Redesigning a minibinder for L-2,4-diaminobutyric acid acetyltransferase

The target was bacterial L-2,4-diaminobutyric acid acetyltransferase: MLPRRTLLQNDFPHIVFRKPVISDAQAIWKLVQTSPPLDMNSLYCYLILCAHFADTSVVVESPERLCGYISAYVPPDRQNTLFVWQVVVNPVCQGKGVAKTMLKTILQRQYSVPVSYLETTVNPSNLASDALFHSLAKTLNTSCEKRVLFSEKDFGESAHEDEILYRIGPFDTQIQKEEP

The starting binder had 70 residues: SAEEIYERIEESLKENDLEKVRELFKEFMEAMDGDTGDILYGLYTLAEQFKENPEVYKLLMELAEEVKEQ

Predicted complex (target, then binder):
Amino acid sequence: MLPRRTLLQNDFPHIVFRKPVISDAQAIWKLVQTSPPLDMNSLYCYLILCAHFADTSVVVESPERLCGYISAYVPPDRQNTLFVWQVVVNPVCQGKGVAKTMLKTILQRQYSVPVSYLETTVNPSNLASDALFHSLAKTLNTSCEKRVLFSEKDFGESAHEDEILYRIGPFDTQIQKEEP
Amino acid sequence: SAEEIYERIEESLKENDLEKVRELFKEFMEAMDGDTGDILYGLYTLAEQFKENPEVYKLLMELAEEVKEQ
């Protein structure tokens, strides 16, 4: 059973969960640089993500540092779906449930079209991400369907694993706020 | 707290004190309030960190299997 503070709201008084702003891009970029095996993007990519996709994304900060970041967006062709691109948690912030709390934070926001699916891509060797998203599906009392979204061949000559699409849903994010 | 126990587990893993890790893991499971997904996420994150240490890696994967069977 999850603690109430990780399911319903921000229960980390020393850590703030908020939307990113443009000035966060440098810290995000540095955090991703030090978080293998995540793919690194240019600083310009994170500037674009912070400028255009803040409403669907989240940063986690403590007084000392950036503790976490999720980049996410609503795909133009699937408005009831939140696509999560990158999830990163600073190693010094591990063990606090930050990754799952970030996911719940962005899922509980109000969107013009209610979100009832979450999608992400997971590399086959990434057991931690696999466990995270299956746990999320269980928490949301729903299923997780998988298919290859991008195969190794799509990456050309790059040595890159398949990107497996995880599609979690359907769910109703407002249920967690209503009293049992 | 779960974060304090996690830090102690990480320290014990670095010292290769596998018996202490098992003891601390029981405390960690209680602190995480039984959420198997969060526990597995933590274990696999640690396993990736210590994958160049076969004894530690094997222990972490064994603990993960025990959690999955709960």
């Amino acid at each position: 059973m999850l603690p109430r503070r990780t399911l319903l709201q921000n229960d980390f008084p020393h850590i703030v969960f908020r939307k990113p702003v443009i000035s966060d891009a440098q810290a995000i970029w540095k955090l991703v640089q030090t978080s293998p095996p995540l793919d690194m993007n240019s600083l310009y990519c994170y500037l674009i993500l912070c400028a255009h996709f803040a409403d669907t994304s989240v940063v986690v900060e403590s007084p000392e540092r950036l503790c976490g970041y999720i980049s996410a967006y609503v795909p133009p062709d699937r408005q009831n779906t939140l696509f999560v691109w990158q999830v990163v948690v600073n190693p010094v912030c591990q063990g606090k449930g930050v990754a799952k709390t970030m996911l719940k934070t962005i899922l509980q926001r109000q969107y013009s079209v209610p979100v009832s699916y979450l999608e992400t891509t997971v590399n086959p060797s990434n057991l931690a991400s696999d466990a995270l998203f299956h746990s999320l599906a269980k928490t949301l009392n729903t299923s997780c369907e998988k298919r290859v979204l991008f195969s190794e061949k799509d990456f050309g000559e790059s040595a890159h694993e398949d990107e497996i699409l995880y599609r979690i849903g359907p769910f109703d994010t407002q249920i967690q706020k209503e009293e049992p | 707290s779960a974060e304090e126990i996690y830090e102690r587990i990480e320290e014990s893993l670095k010292e290769n004190d596998l018996e202490k890790v098992r003891e601390l893991f029981k405390e960690f499971m209680e602190a995480m309030d039984g959420d198997t997904g969060d526990i597995l996420y933590g274990l696999y994150t640690l396993a990736e960190q210590f994958k160049e240490n076969p004894e530690v890696y094997k222990l972490l994967m064994e603990l993960a299997e025990e959690v999955k069977e709960q």

Every structure and binding outcome here was computed, not measured.

1. The first variant was E3S/M32K/T36V. The binder's E3, in helix 1, formed a salt bridge with target K96, while M32 in a loop and T36 in helix 3 grazed target P3 and K138, respectively. Predicted affinity improved, and this variant became the incumbent, the design on which further substitutions were made. S3 still lay against K96, and neither K32 nor V36 held a lasting contact. The binder shifted, bringing its E48 against target P37. That new seating may have outweighed the lost salt bridge, though no single substitution could be credited.

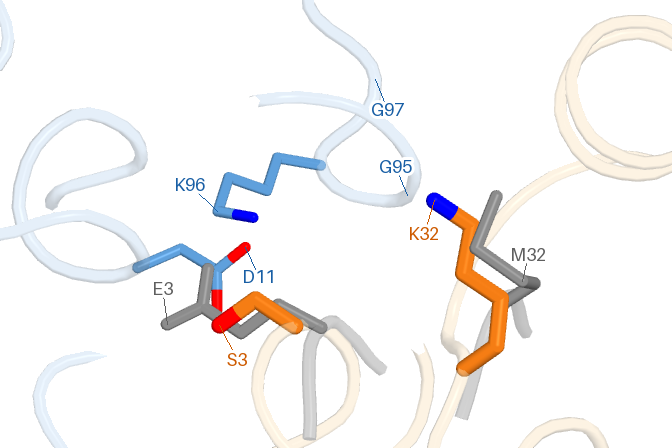
E3S and M32K near target D11, G95, K96 and G97, with old side chains in gray, new ones in orange and target residues in blue. Only one of the repeated predictions is pictured each time, with dashes for its possible hydrogen bonds; the discussion ignores those that don't recur across predictions.

2. Next came K32S/Y41I/E48F. K32 had no stable contact, but in helix 3, Y41 rested against target A99, A128 and L132, and E48 against target P37. The modelled complex was less stable, so the incumbent stayed. I41 met target A131 and L132, and F48 covered target P36 and P37. As the binder moved, its M61 reached target L127 and its D35 lost a hydrogen bond to target S135. Isoleucine may have been too short to span the nonpolar patch under the tyrosine.

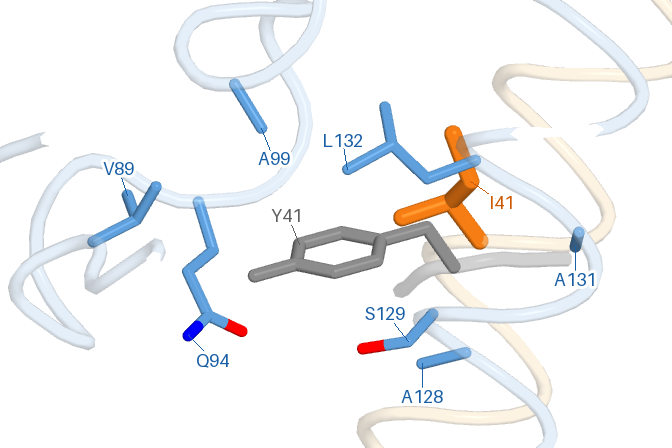
Y41I among target residues including A99, A128, A131 and L132.

3. Y6Q/D35E/L40I altered three regions. Y6 in helix 1 lay across target Q94 and G95, loop residue D35 bonded to target K100 and S135, and L40 in helix 3 brushed target A131. Put simply, this binder was predicted to stick less tightly, and it was dropped. I40 settled against A131 and E35 kept the K100 salt bridge, but the S135 bond disappeared, Q6 made only glancing contact, and a shift drew binder E48 off target P37. Losing the aromatic ring was one plausible cause.

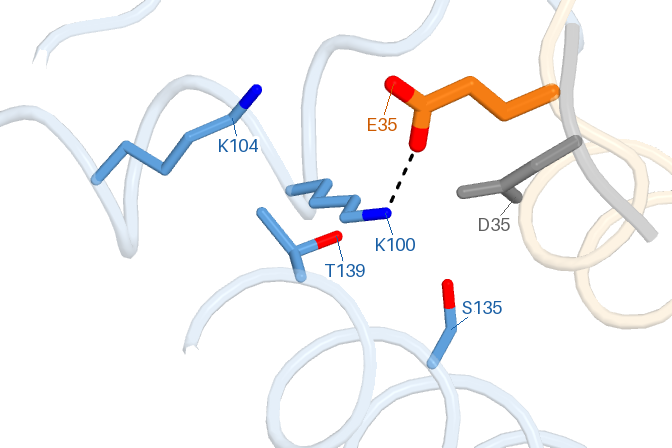
D35E beside target K100, K104, S135 and T139.

4. L40F/E48D changed two helix 3 residues, the first in light contact with target A131 and the second leaning on target P37. Per the model, binding fell far below the incumbent's. The discarded variant could not be placed reliably on the target, so there were no contacts to explain the drop.

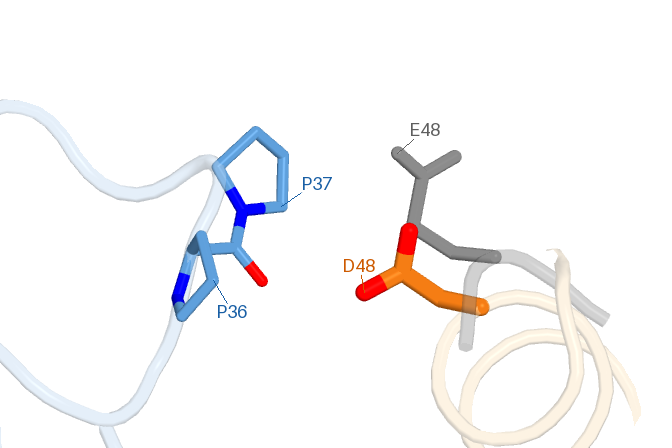
E48D with target P36 and P37.

5. S12A replaced a helix 1 serine that had no lasting contact with the target. Predicted binding was essentially unaltered, and the serine was retained. Alanine found no partner either, as expected for a position away from the interface.

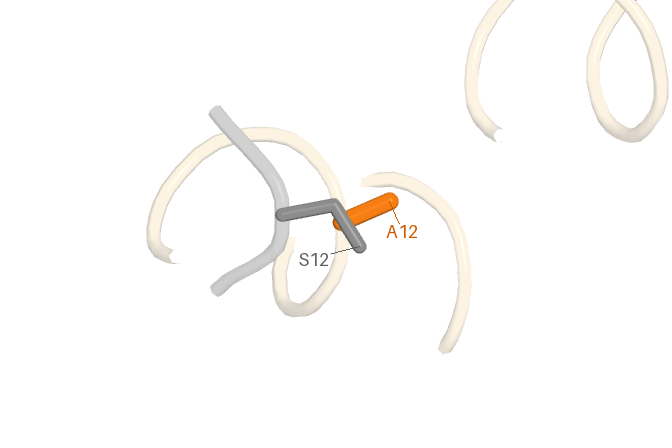
S12A, with no target residue near enough to draw.

6. In E10Q/F28Y, the outgoing E10 in helix 1 skimmed target P91, and F28 in helix 2 skimmed target G95. This variant outperformed the incumbent in predicted binding and replaced it. Q10 hydrogen-bonded to the P91 backbone, binder Q49 gained a hydrogen bond to target Q94, and Y28 made no consistent contact. Unlike a charged glutamate, glutamine can donate a hydrogen bond to a backbone carbonyl, which offered a likely reason, although E10Q was not tested alone.

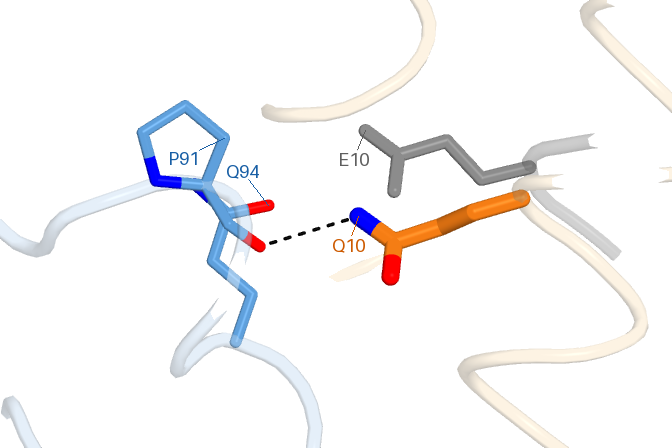
E10Q next to target P91 and Q94.

7. Y6R/Y41E/E69D exchanged the tyrosine on target Q94 and G95, the tyrosine on target A99, A128 and L132, and a helix 4 glutamate without a target partner. Computed affinity was reduced, and the incumbent stood. R6 only grazed G95, E41 kept just L132, and the binder moved so that its E48 left target P37. Charged side chains were probably poor stand-ins for rings on these uncharged surfaces.

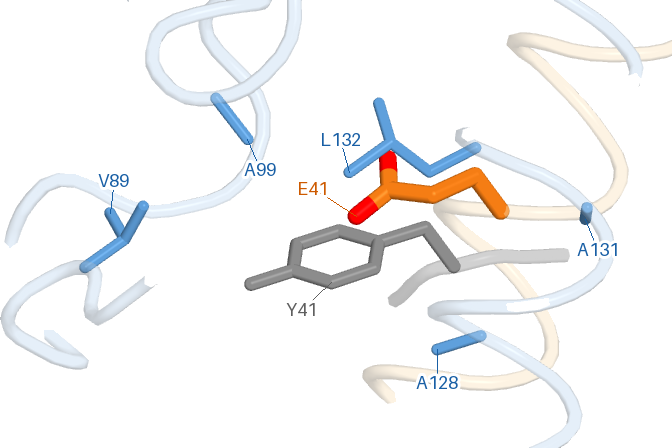
Y41E amid target V89, A99, A128, A131 and L132.

8. E55D shortened a helix 4 side chain that did not engage the target. The complex was predicted to be about equally stable, and the substitution was not kept. D55 also stayed clear of the target, so trimming it while preserving the charge presumably mattered little.

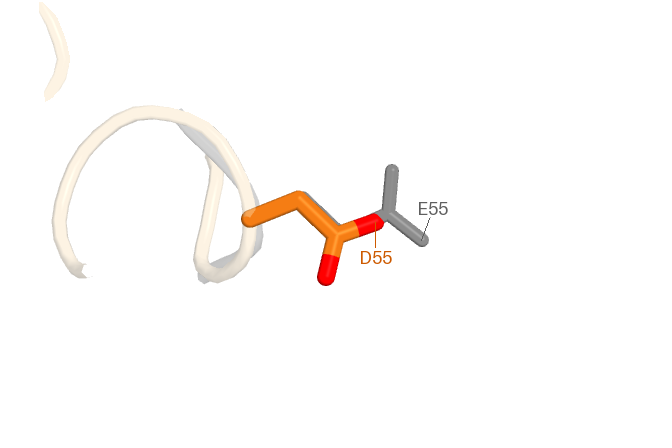
E55D, with no target residue in drawing range.

9. G42D put an acidic side chain on a helix 3 glycine that had no regular target contact. In the prediction, the binder stuck more tightly, making this the incumbent. D42 merely brushed target G95, too little to explain the gain. Replacing a flexible glycine may have steadied the helix.

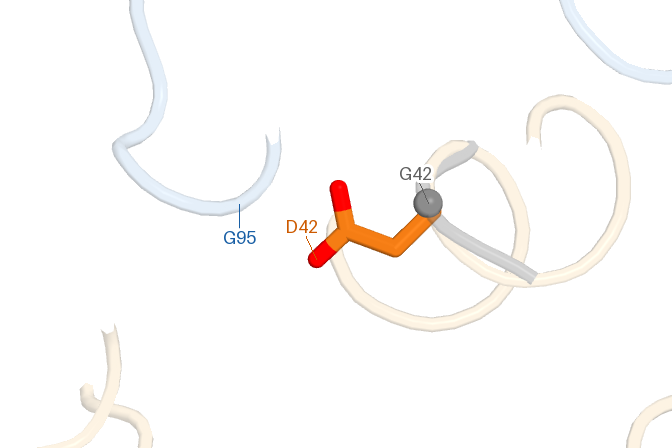
G42D beside target G95.

10. Y6Q was now tried alone. In the incumbent, Y6 covered target Q94 and G95 and also hydrogen-bonded to Q94. Modelled binding moved sharply downward, so the tyrosine stayed. Q6 retained only G95. Although binder D38 came to rest against target K100, Q10 lost its bond to target P91 and E48 parted from target P37. The tyrosine thus seemed to support contacts beyond its own.

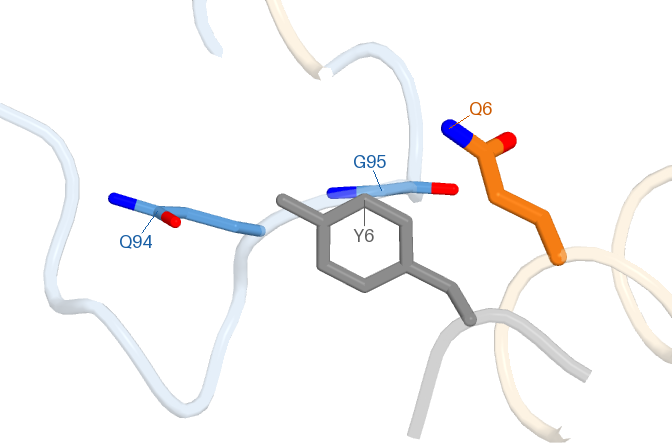
Y6Q with target Q94 and G95.

11. E7W/D38E/Y41T followed. E7 in helix 1 lightly touched target K96, D38 in helix 3 had a salt bridge to target K100 and a hydrogen bond to target S135, and Y41 occupied its nonpolar patch. Predicted binding was reduced, and the variant was set aside. W7 found no steady partner, E38 lost both bonds, and T41 held only target L132, adding a hydrogen bond to its backbone. Binder Q10 also released target P91. Glutamate's extra length and threonine's smaller surface could both have contributed.

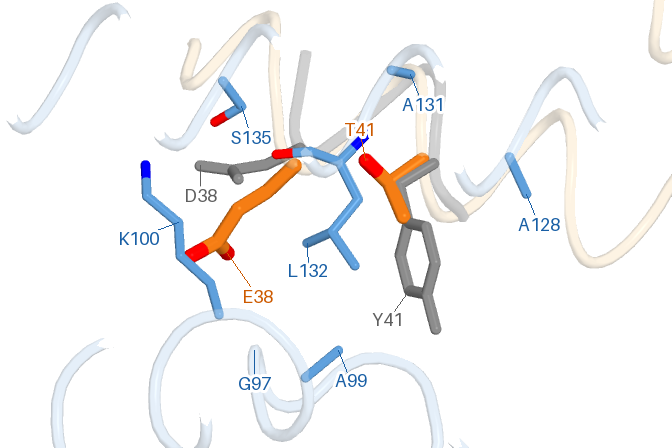
Y41T and D38E near target residues including A99, K100, A128, L132 and S135.

12. Y6H/D42S replaced the tyrosine on target Q94 and G95 and the aspartate at the edge of G95. This variant fell far short of the incumbent in computed binding and was not adopted. H6 still covered both target residues, with a hydrogen bond to the Q94 backbone, while S42 touched them faintly. Such similar contacts did not account for so large a loss.

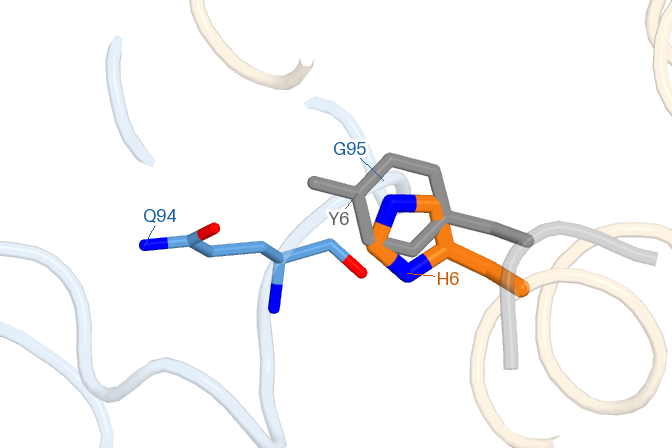
Y6H alongside target Q94 and G95.

13. In Y6F/Y44R/E48W, the old residues were Y6 on target Q94 and G95, helix 3's Y44 on target L127 and A128, and E48 on target P37. Predicted affinity was greatly reduced, leaving the incumbent in place. F6 kept its neighbors but lost the Q94 hydrogen bond. R44 kept its own and bonded to the L127 backbone, while W48 spanned target P36 and P37. The missing hydroxyl or a charge on a nonpolar surface might have been responsible, but the effects could not be separated.

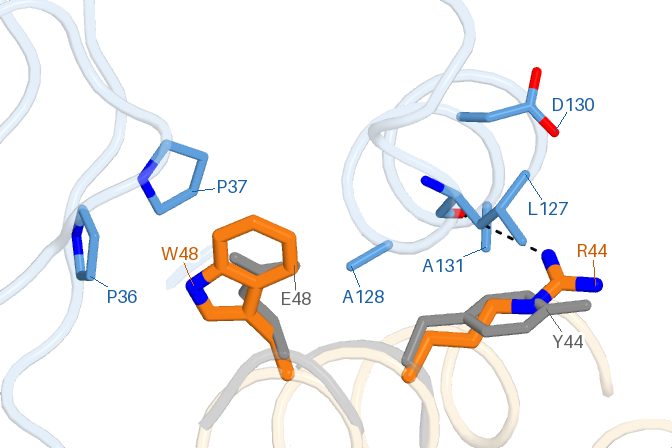
Y44R and E48W near target P36, P37, L127, A128, D130 and A131.

14. G37L replaced a helix 3 glycine that just reached target A131 and S135. The modelled complex became more stable, and the variant took over as incumbent. L37 nestled against target H134 and S135, and binder D35 gained packing and a salt bridge with target K138. Leucine likely filled space beside the target helix, and it also favors helical structure more than glycine does.

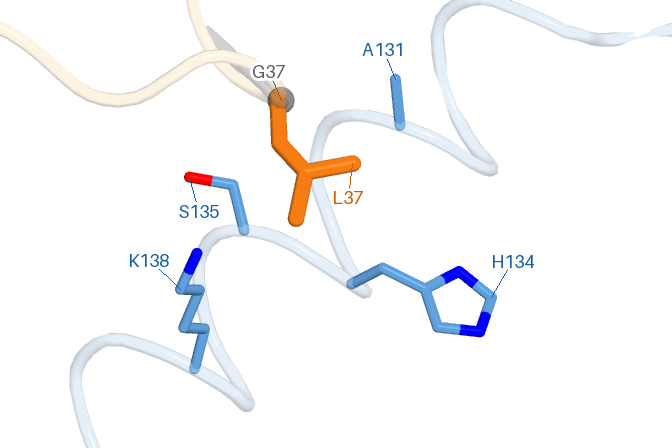
G37L facing target A131, H134, S135 and K138.

15. Y44I swapped the ring lying on target L127 and A128 for a branched side chain. Put simply, the binder was expected to stick far less tightly, and Y44 was kept. I44 touched the same residues, but binder Q10 lost target P91 and binder D35 lost target K138. Hydrophobicity alone was apparently insufficient, and the ring's shape may have helped seat the whole binder.

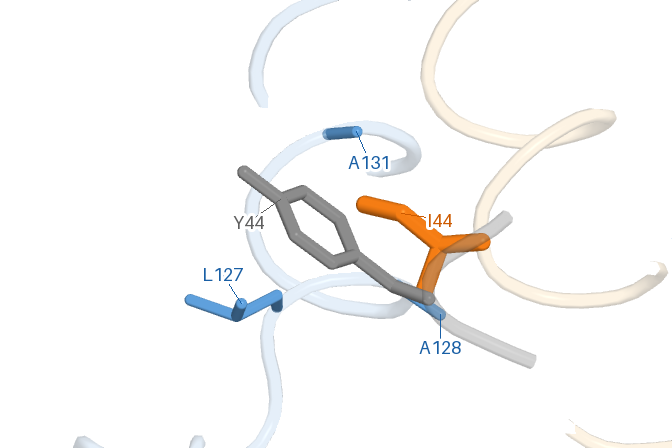
Y44I against target L127, A128 and A131.

The best design was variant 14, carrying E3S/E10Q/F28Y/M32K/T36V/G37L/G42D, with a confidently modelled interface and far better predicted binding than the start: SASEIYERIQESLKENDLEKVRELFKEYMEAKDGDVLDILYDLYTLAEQFKENPEVYKLLMELAEEVKEQ

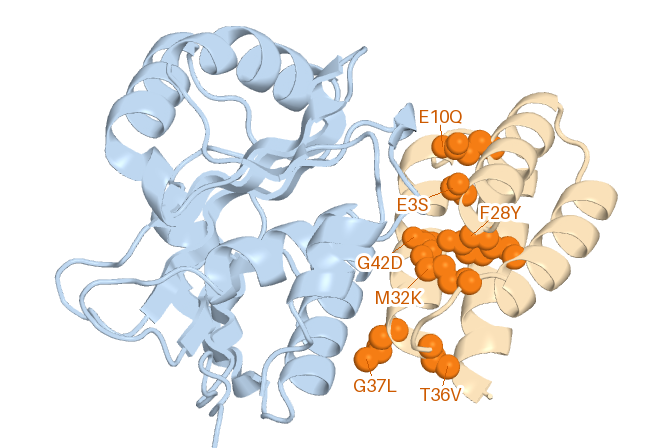
The final complex, with the target in pale blue, the binder in pale orange and side chains that differ from the start as orange spheres.

For this target, the predictions favored three binder tyrosines: Y6 on target Q94 and G95, Y41 on target A99, A128 and L132, and Y44 on target L127 and A128. Single substitutions supported Y6 and Y44, whereas Y41 was only changed alongside other residues. They also favored leucine at binder position 37, against target H134 and S135, and aspartate over glycine at 42.

Around these, the preferred design used amides for hydrogen bonds, from Q10 to the target's P91 backbone and from Q49 to target Q94. Its acidic E7, D35 and D38 paired with target K96, K138 and K100, respectively, and E48 rested on target P37.

The predictions argued against trading the tyrosines for smaller or charged side chains, even where local contacts survived. Variants that resized binder D35, D38 or E48 also lost predicted affinity, though always with other substitutions present.